Engineer: The target is a bacterial phosphoribosyl-ATP pyrophosphatase, an enzyme of histidine biosynthesis. Its sequence is: MTLLHDLEQTILSRKGTDPDTSWTAKLLSKGPEKCAEKFGEEAIEAIIEAVKDDKAKLASEGADVLYHFLVMLAARDVALDDVLTVLAERQGLSGLAEKAARPKG

The starting minibinder, 81 residues long, is: SEEEEELEAMIDRDFGGELSSVDNMIVRLLRRFLRRIKEQPPQYKPLLIKILRAFVRFAARIVEAAKARYRALGIPASQAQ

Predicted complex (target, then binder):
């Protein structure tokens, strides 16, 4: 399990719990549109820090982006592994498409 | 600045009127981005404005494509309930 899988498990453990017990629980209780909006806000902050070339702040905003991405996924019952499967398929399909395009000899 | 005012007007023009819940969220994010750009030191604003302008144009194209699809499906706005 990666650090991101550990973070996902923490987020999932807080889904449906008392909103006053954690920020994650509170955010999830607001619904998937609010979770998506918060992710958009953090993406904006990351863009600003990337333009400013502030490495420490960009890393900090990057962490916020990853966390809120996982919360947004959890709000719609999408697992991190669902996303990783799509990425792996794209890499595998790219390799298969290259092999299929080889000239018939 | 003049570029900031033009960008705000572009958002108001392209997303004025009645919008879906998702379209309203997109407008809130675009306006938040503009507000955050206004708060940045001047040397960073030109690139950030360029980025936001591209986002505004992309979002506007998506909204127009959705409207065109509804017209192609024969859903007239005058008969909407």
């Amino acid at each position: 399990m990666t650090l991101l899988h550990d973070l996902e498990q923490t987020i999932l453990s807080r889904k449906g719990t008392d909103p006053d017990t954690s920020w994650t629980a509170k955010l999830l209780s607001k619904g998937p549109e609010k979770c998506a909006e918060k992710f958009g806000e953090e993406a904006i902050e990351a863009i600003i820090e990337a333009v400013k070339d502030d490495k420490a702040k960009l890393a900090s905003e990057g962490a916020d982006v990853l966390y809120h991405f996982l919360v947004m996924l959890a709000a719609r019952d999408v697992a991190l592994d669902d996303v990783l499967t799509v990425l792996a398929e794209r890499q595998g399909l790219s390799g298969l498409a290259e092999k299929a395009a080889r000239p018939k000899g | 600045s003049e570029e900031e005012e033009e960008l705000e007007a572009m958002i108001d023009r392209d997303f004025g009127g009645e919008l879906s819940s998702v379209d309203n969220m997109i407008v809130r994010l675009l306006r938040r981005f503009l507000r955050r750009i206004k708060e940045q030191p001047p040397q960073y604003k030109p690139l950030l404005i360029k980025i936001l302008r591209a986002f505004v144009r992309f979002a506007a194209r998506i909204v127009e494509a959705a409207k065109a699809r509804y017209r192609a499906l024969g859903i007239p706005a005058s008969q909407a309930q």

Where does it sit?

Analyst: On a helical surface where the target's Gly40, Ile44, Ile47, Ile48 and Val51 lie beside its charged Glu37, Glu41, Glu45 and Lys52. The binder presents its second and third helices and the loop between them. All structures and outcomes here are computed predictions, with no binding measurements behind them.

Engineer: Is M25I+L29F+F33Y likely to hurt the interaction?

Analyst: Yes, it is predicted to hurt. In the parent, the best design so far, helix 2 rests Met25 against target Glu37, Leu29 against Gly40, Glu41 and Ile44, and Phe33 against Ile44 and Ile48. The mutant cannot be placed reliably, so its contacts are unknown, and no single mutation can be blamed.

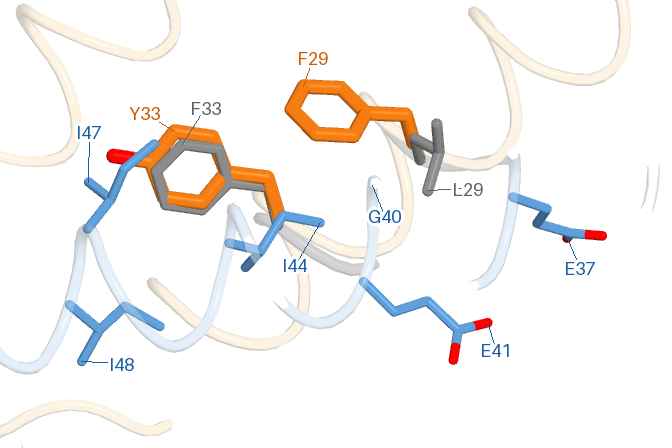
L29F and F33Y near target Gly40, Ile44 and Ile48, with old side chains gray, new ones orange and target residues blue. These views use one predicted model apiece and draw its polar contacts as dashes; the discussion ignores those that don't recur across predictions.

Engineer: Does R32I+F33L hold the target more firmly than the parent does?

Analyst: No, less firmly in the prediction. The parent's Arg32 lies against target Glu41, next to Phe33 on the isoleucines. Both replacements are shorter and may leave that surface poorly covered, though the new arrangement is uncertain.

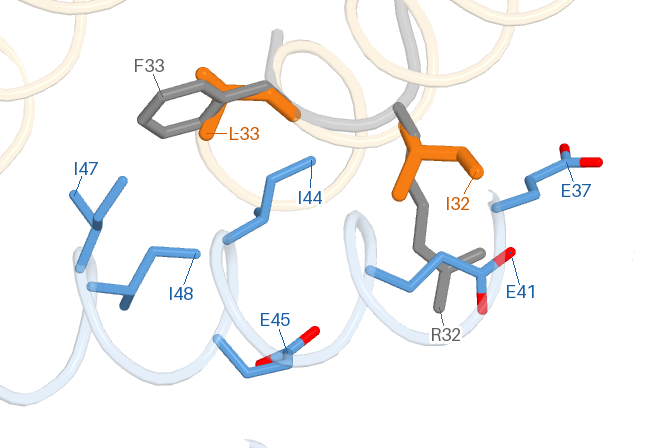
R32I and F33L near target Glu41, Ile44 and Ile48.

Engineer: After L29M+F55Y, how well does it bind?

Analyst: Less well, by prediction, and without a dependable pose. Methionine puts a more flexible chain over target Gly40, while tyrosine adds a hydroxyl where Phe55, in binder helix 3, meets target Ile47. Either could disturb the packing. The starting design remains the parent.

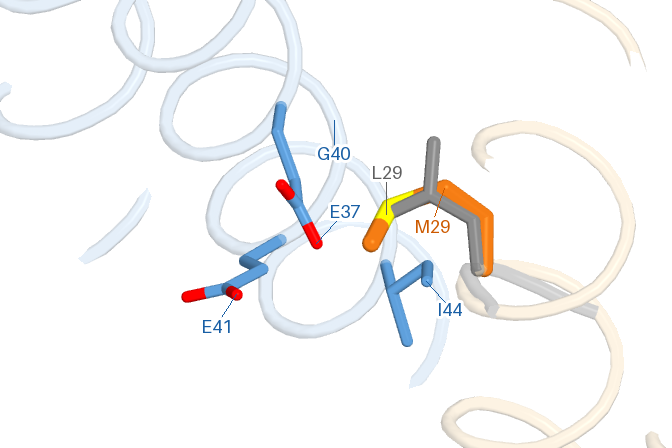
L29M near target Gly40, Glu41 and Ile44.

Engineer: Would you expect R32F+L47E to destabilise the complex?

Analyst: No, the modelled complex is stabilised, and this becomes the parent. Where Arg32 meets only target Glu41, Phe32 also reaches Ile44 and Glu45, plausibly because a ring can cover both isoleucine and the carbon stems of glutamates. In helix 3, binder Glu47 touches target Val51 just as leucine does.

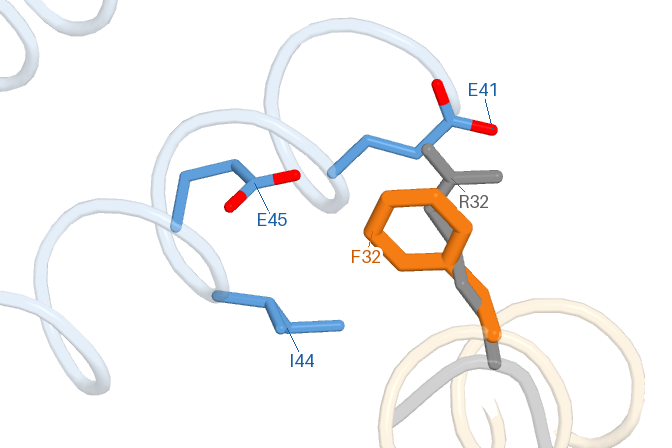
R32F beside target Glu41, Ile44 and Glu45.

Engineer: Is it a worse binder after the reversal F32R?

Analyst: No, predicted binding is about the same. Arginine gives up target Ile44 and Glu45 but forms a salt bridge with Glu41, which may compensate. This suggests that L47E matters to the previous gain, although its contact doesn't show why. The parent keeps Phe32.

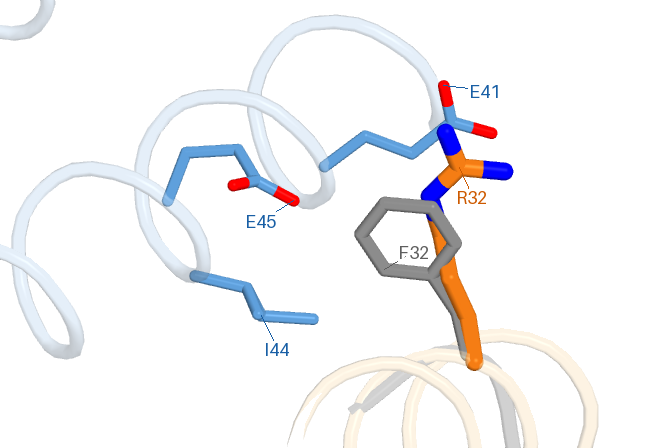
F32R beside target Glu41, Ile44 and Glu45.

Engineer: Is L29N+F32D+F33Y likely to hurt the interaction?

Analyst: Yes, a large loss is predicted, with no trustworthy placement. Three nonpolar binder residues around target Ile44 become more polar at once. Asp32 would also bring negative charge near target Glu41 and Glu45, so repulsion is a plausible contributor.

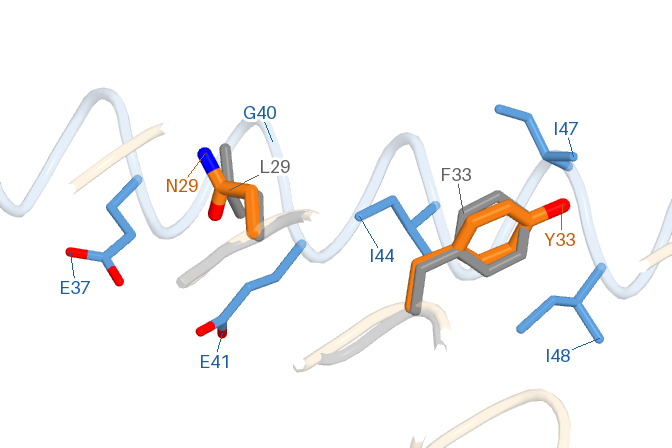
L29N and F33Y, overlaid on the parent's pose, near target Gly40, Ile44 and Ile48.

Engineer: Does S21A+M25S+Q40N leave the target more firmly bound?

Analyst: No, far less firmly, as modelled. In the parent, Ser21 grazes target Glu33, Met25 covers Ala36 and Glu37, and the loop's Gln40 leans on Ile48 while hydrogen bonding to Lys52. Smaller side chains may loosen both ends of the interface, but the mutant's position is too uncertain to tell.

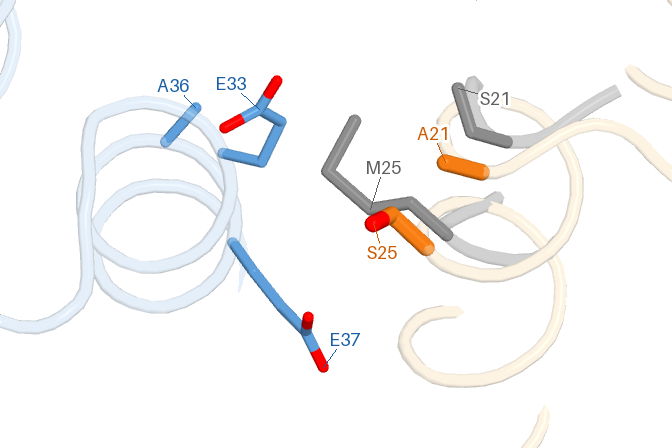
S21A and M25S near target Glu33, Ala36 and Glu37.

Engineer: How well does it bind after L29N+Q43K+L52F?

Analyst: Better, according to the prediction, and all three mutations carry forward. Asn29 keeps leucine's contacts with target Gly40 and Ile44, drops Glu41, and hydrogen bonds to the backbone of Glu37. Glycine leaves nearby backbone accessible, which may suit a small amide. Binder positions 43 and 52, in helix 3, have no lasting target contact before or after, yet may share the credit.

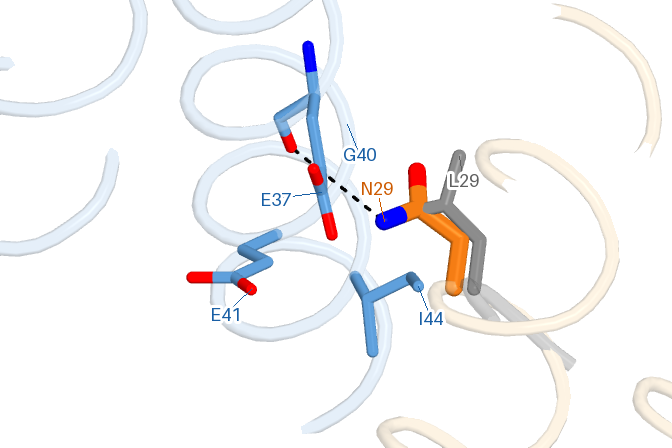
L29N beside target Glu37, Gly40 and Ile44.

Engineer: Would M10L destabilise the complex?

Analyst: No, computed stability stays about the same, so the parent keeps Met10. Neither side chain at this helix 1 position engages the target. Elsewhere, binder Ser21 gains a hydrogen bond to target Glu33, without evident benefit.

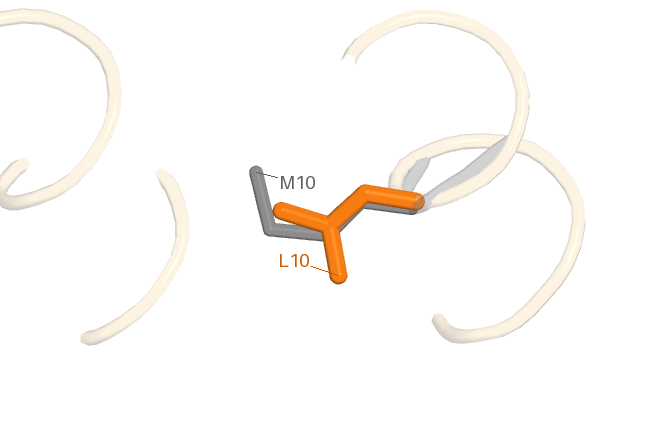
M10L, with no target residue close enough to draw.

Engineer: Is the binder worse after E64A+Y70R?

Analyst: No, it is predicted to bind better and becomes the parent. Both positions are in helix 3 and off the interface before and after, so contacts don't explain the gain. Removing an acid and adding a base might suit this glutamate-rich site, and alanine generally favors a helix.

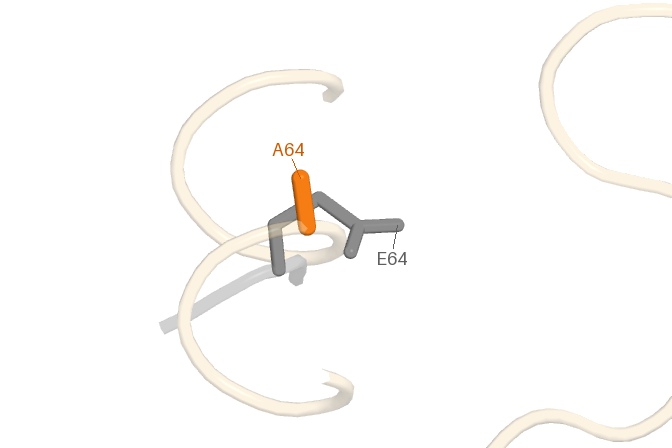
E64A, with no target residue within drawing range.

Engineer: Is F58R likely to hurt the interaction?

Analyst: No, the modelled interaction is essentially unchanged. Neither phenylalanine nor arginine makes a persistent target contact from this part of helix 3, so extra positive charge is apparently no guarantee of a gain. The parent stands.

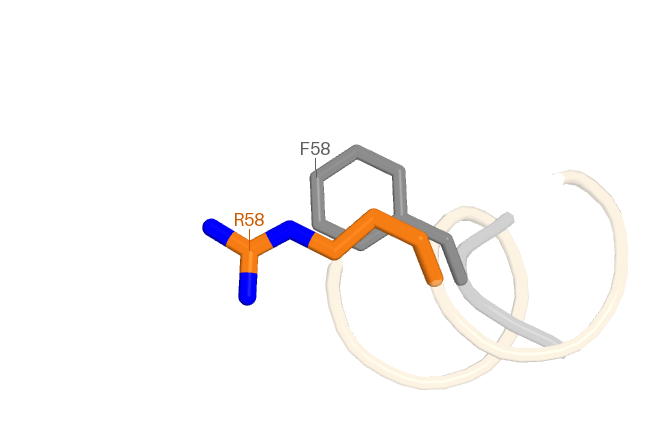
F58R, with no target residue near enough to show.

Engineer: Does N29I+L48N hold the target more firmly?

Analyst: No, it is expected to hold far less firmly, and its pose is unresolved. Isoleucine's side chain cannot make Asn29's hydrogen bond to target Glu37. In helix 3, binder Leu48 nestles against target Ile48 and Val51, a greasy spot that would probably suit asparagine poorly. Either change could be responsible.

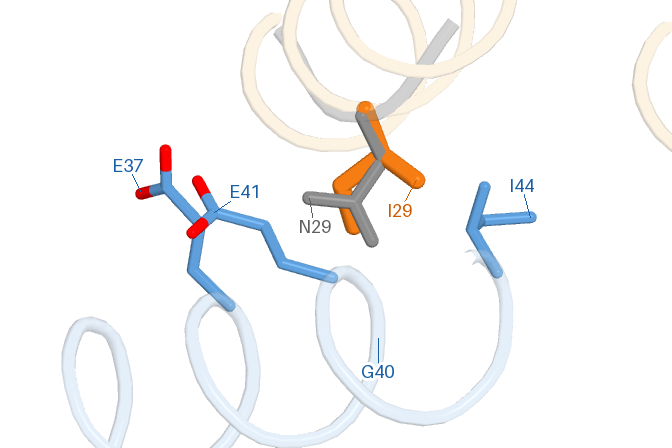
N29I near target Glu37, Gly40 and Ile44.

Engineer: After I11L+V22A+F58R, how well does it bind?

Analyst: Predicted binding improves, making this the new parent. Binder Val22, in helix 2, only brushes target Glu33, and Ala22 makes no regular contact. Positions 11 and 58 stay off the interface, so the contacts offer no explanation. Since F58R alone is neutral, the gain presumably involves at least one of the other mutations.

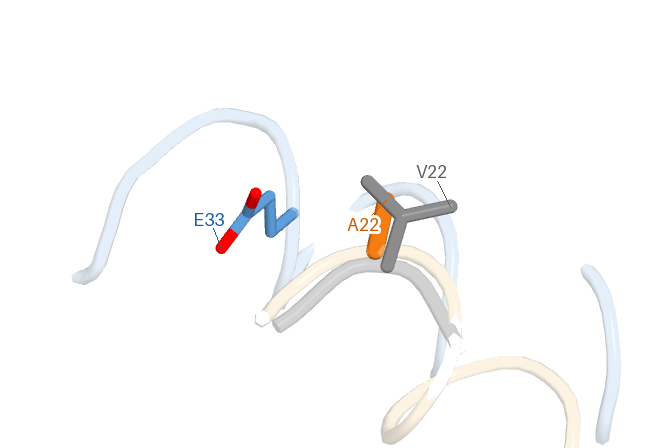
V22A near target Glu33.

Engineer: Would you expect E47D+L48F to destabilise the complex?

Analyst: Yes, the computed complex is less stable. The shorter Asp47 hardly reaches target Val51. Phe48 retains target Ile48 and Val51 and adds Lys52, but binder Gln40 loses its packing against target Ile48, and binder Ile51 loses target Ile47. The bulky ring may push its neighbours away, so an added contact need not be a net gain.

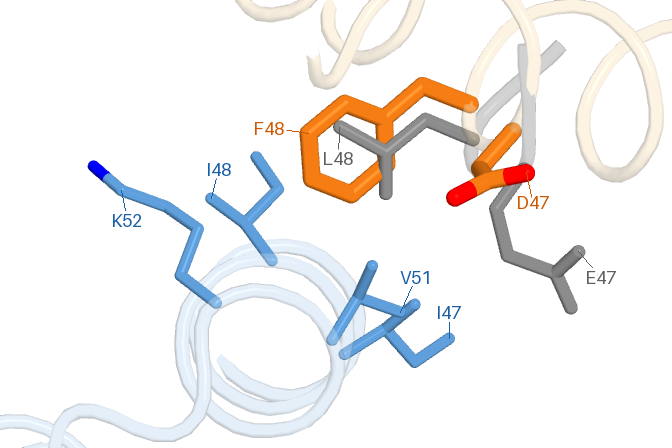
E47D and L48F near target Ile47, Ile48, Val51 and Lys52.

Engineer: Is the binder worse after N29R+Y44E+L48M?

Analyst: Yes, far worse in the prediction, with no reliable placement. A long arginine replaces Asn29 close to the target backbone, glutamate removes the Tyr44 ring from target Val51 and Lys52, and methionine replaces Leu48 against target Ile48 and Val51. Crowding and lost packing are both possible causes.

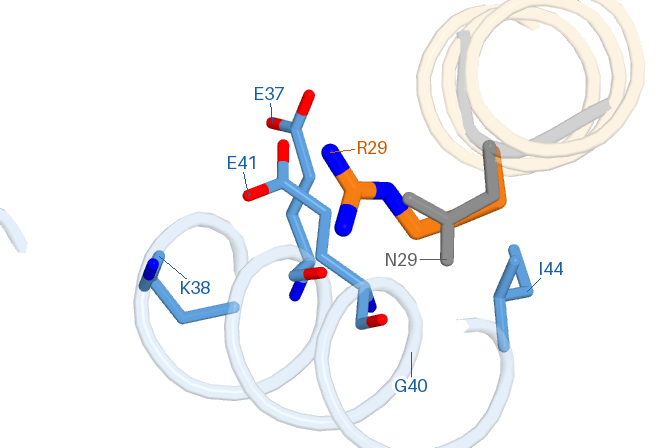
N29R, overlaid on the parent's pose, near target Glu37, Gly40 and Glu41.

Engineer: Is A59Q likely to hurt the interaction?

Analyst: No, it is predicted to help, and it is kept. This mutation stands alone, so the credit is its own. Yet neither alanine nor glutamine at this helix 3 position holds a target contact, which leaves the reason open.

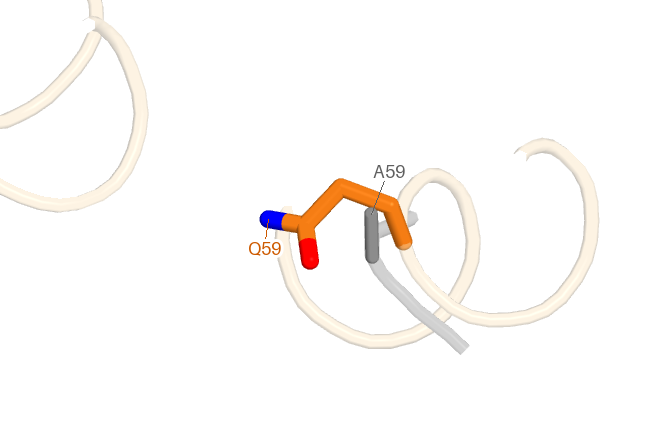
A59Q, with no target residue close enough to appear.

Engineer: Does F33Y+R36H+L48V leave the target more firmly bound?

Analyst: No, far less firmly, as computed. Tyr33 still meets target Ile44 and Ile48. In helix 2, His36 keeps target Ile48 but loses arginine's packing and salt bridge with Glu45. Binder Val48 retains target Val51 but no longer reaches Ile48. Those losses could explain the drop, as could a hydroxyl on a nonpolar patch.

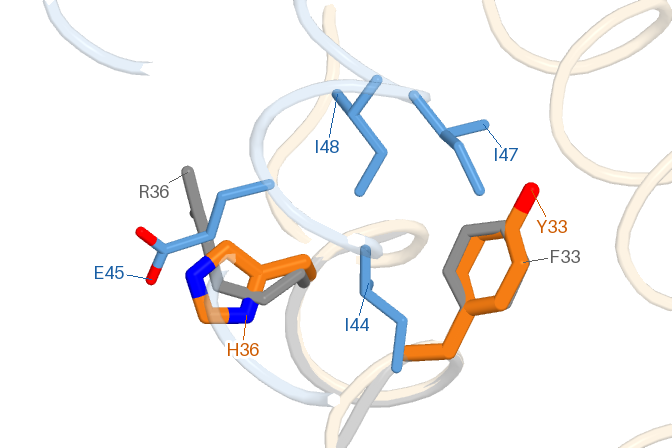
F33Y and R36H near target Ile44, Glu45 and Ile48.

Engineer: Which design is best overall?

Analyst: The one carrying I11L+V22A+L29N+R32F+Q43K+L47E+L52F+F58R+A59Q+E64A+Y70R. It is predicted to bind far better than the start, with a confidently modelled interface. Its sequence is: SEEEEELEAMLDRDFGGELSSADNMIVRNLRFFLRRIKEQPPKYKPELIKIFRAFVRRQARIVAAAKARRRALGIPASQAQ

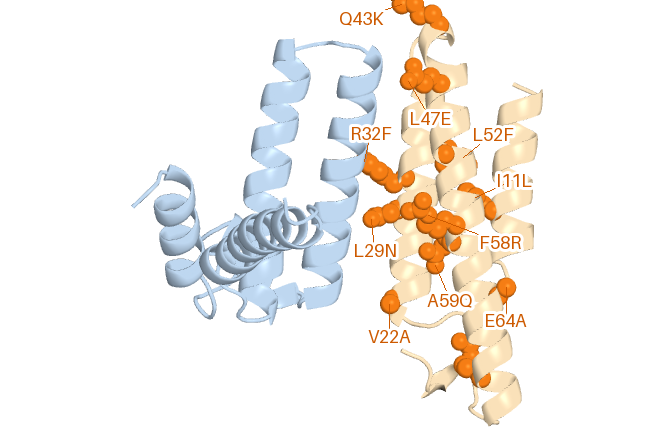
The final complex, with the target pale blue, the binder pale orange and side chains that differ from the start as orange spheres.

Engineer: What does this target want from a binder?

Analyst: The predictions favor a nonpolar centre: binder Phe33 on target Ile44 and Ile48, Leu48 on target Ile48 and Val51, and Ile51 and Phe55 on target Ile47.

Around it they favor polar partners. Binder Arg28 and Arg36 form salt bridges with target Glu37 and Glu45, while Ser21, Asn29 and Gln40 hydrogen bond to target Glu33, the Glu37 backbone and Lys52, respectively. Binder Met25, Tyr44 and Glu47 add packing against target Glu37, Lys52 and Val51. Position 32 accepts phenylalanine or arginine, and mutations outside the interface, such as A59Q, can also help.

The predictions disfavor designs that replace binder Phe33 or Leu48, put an acid at position 32 or 44, or shorten Met25, Arg36 or Gln40. Each of those changes comes bundled with other mutations, so their individual costs remain uncertain.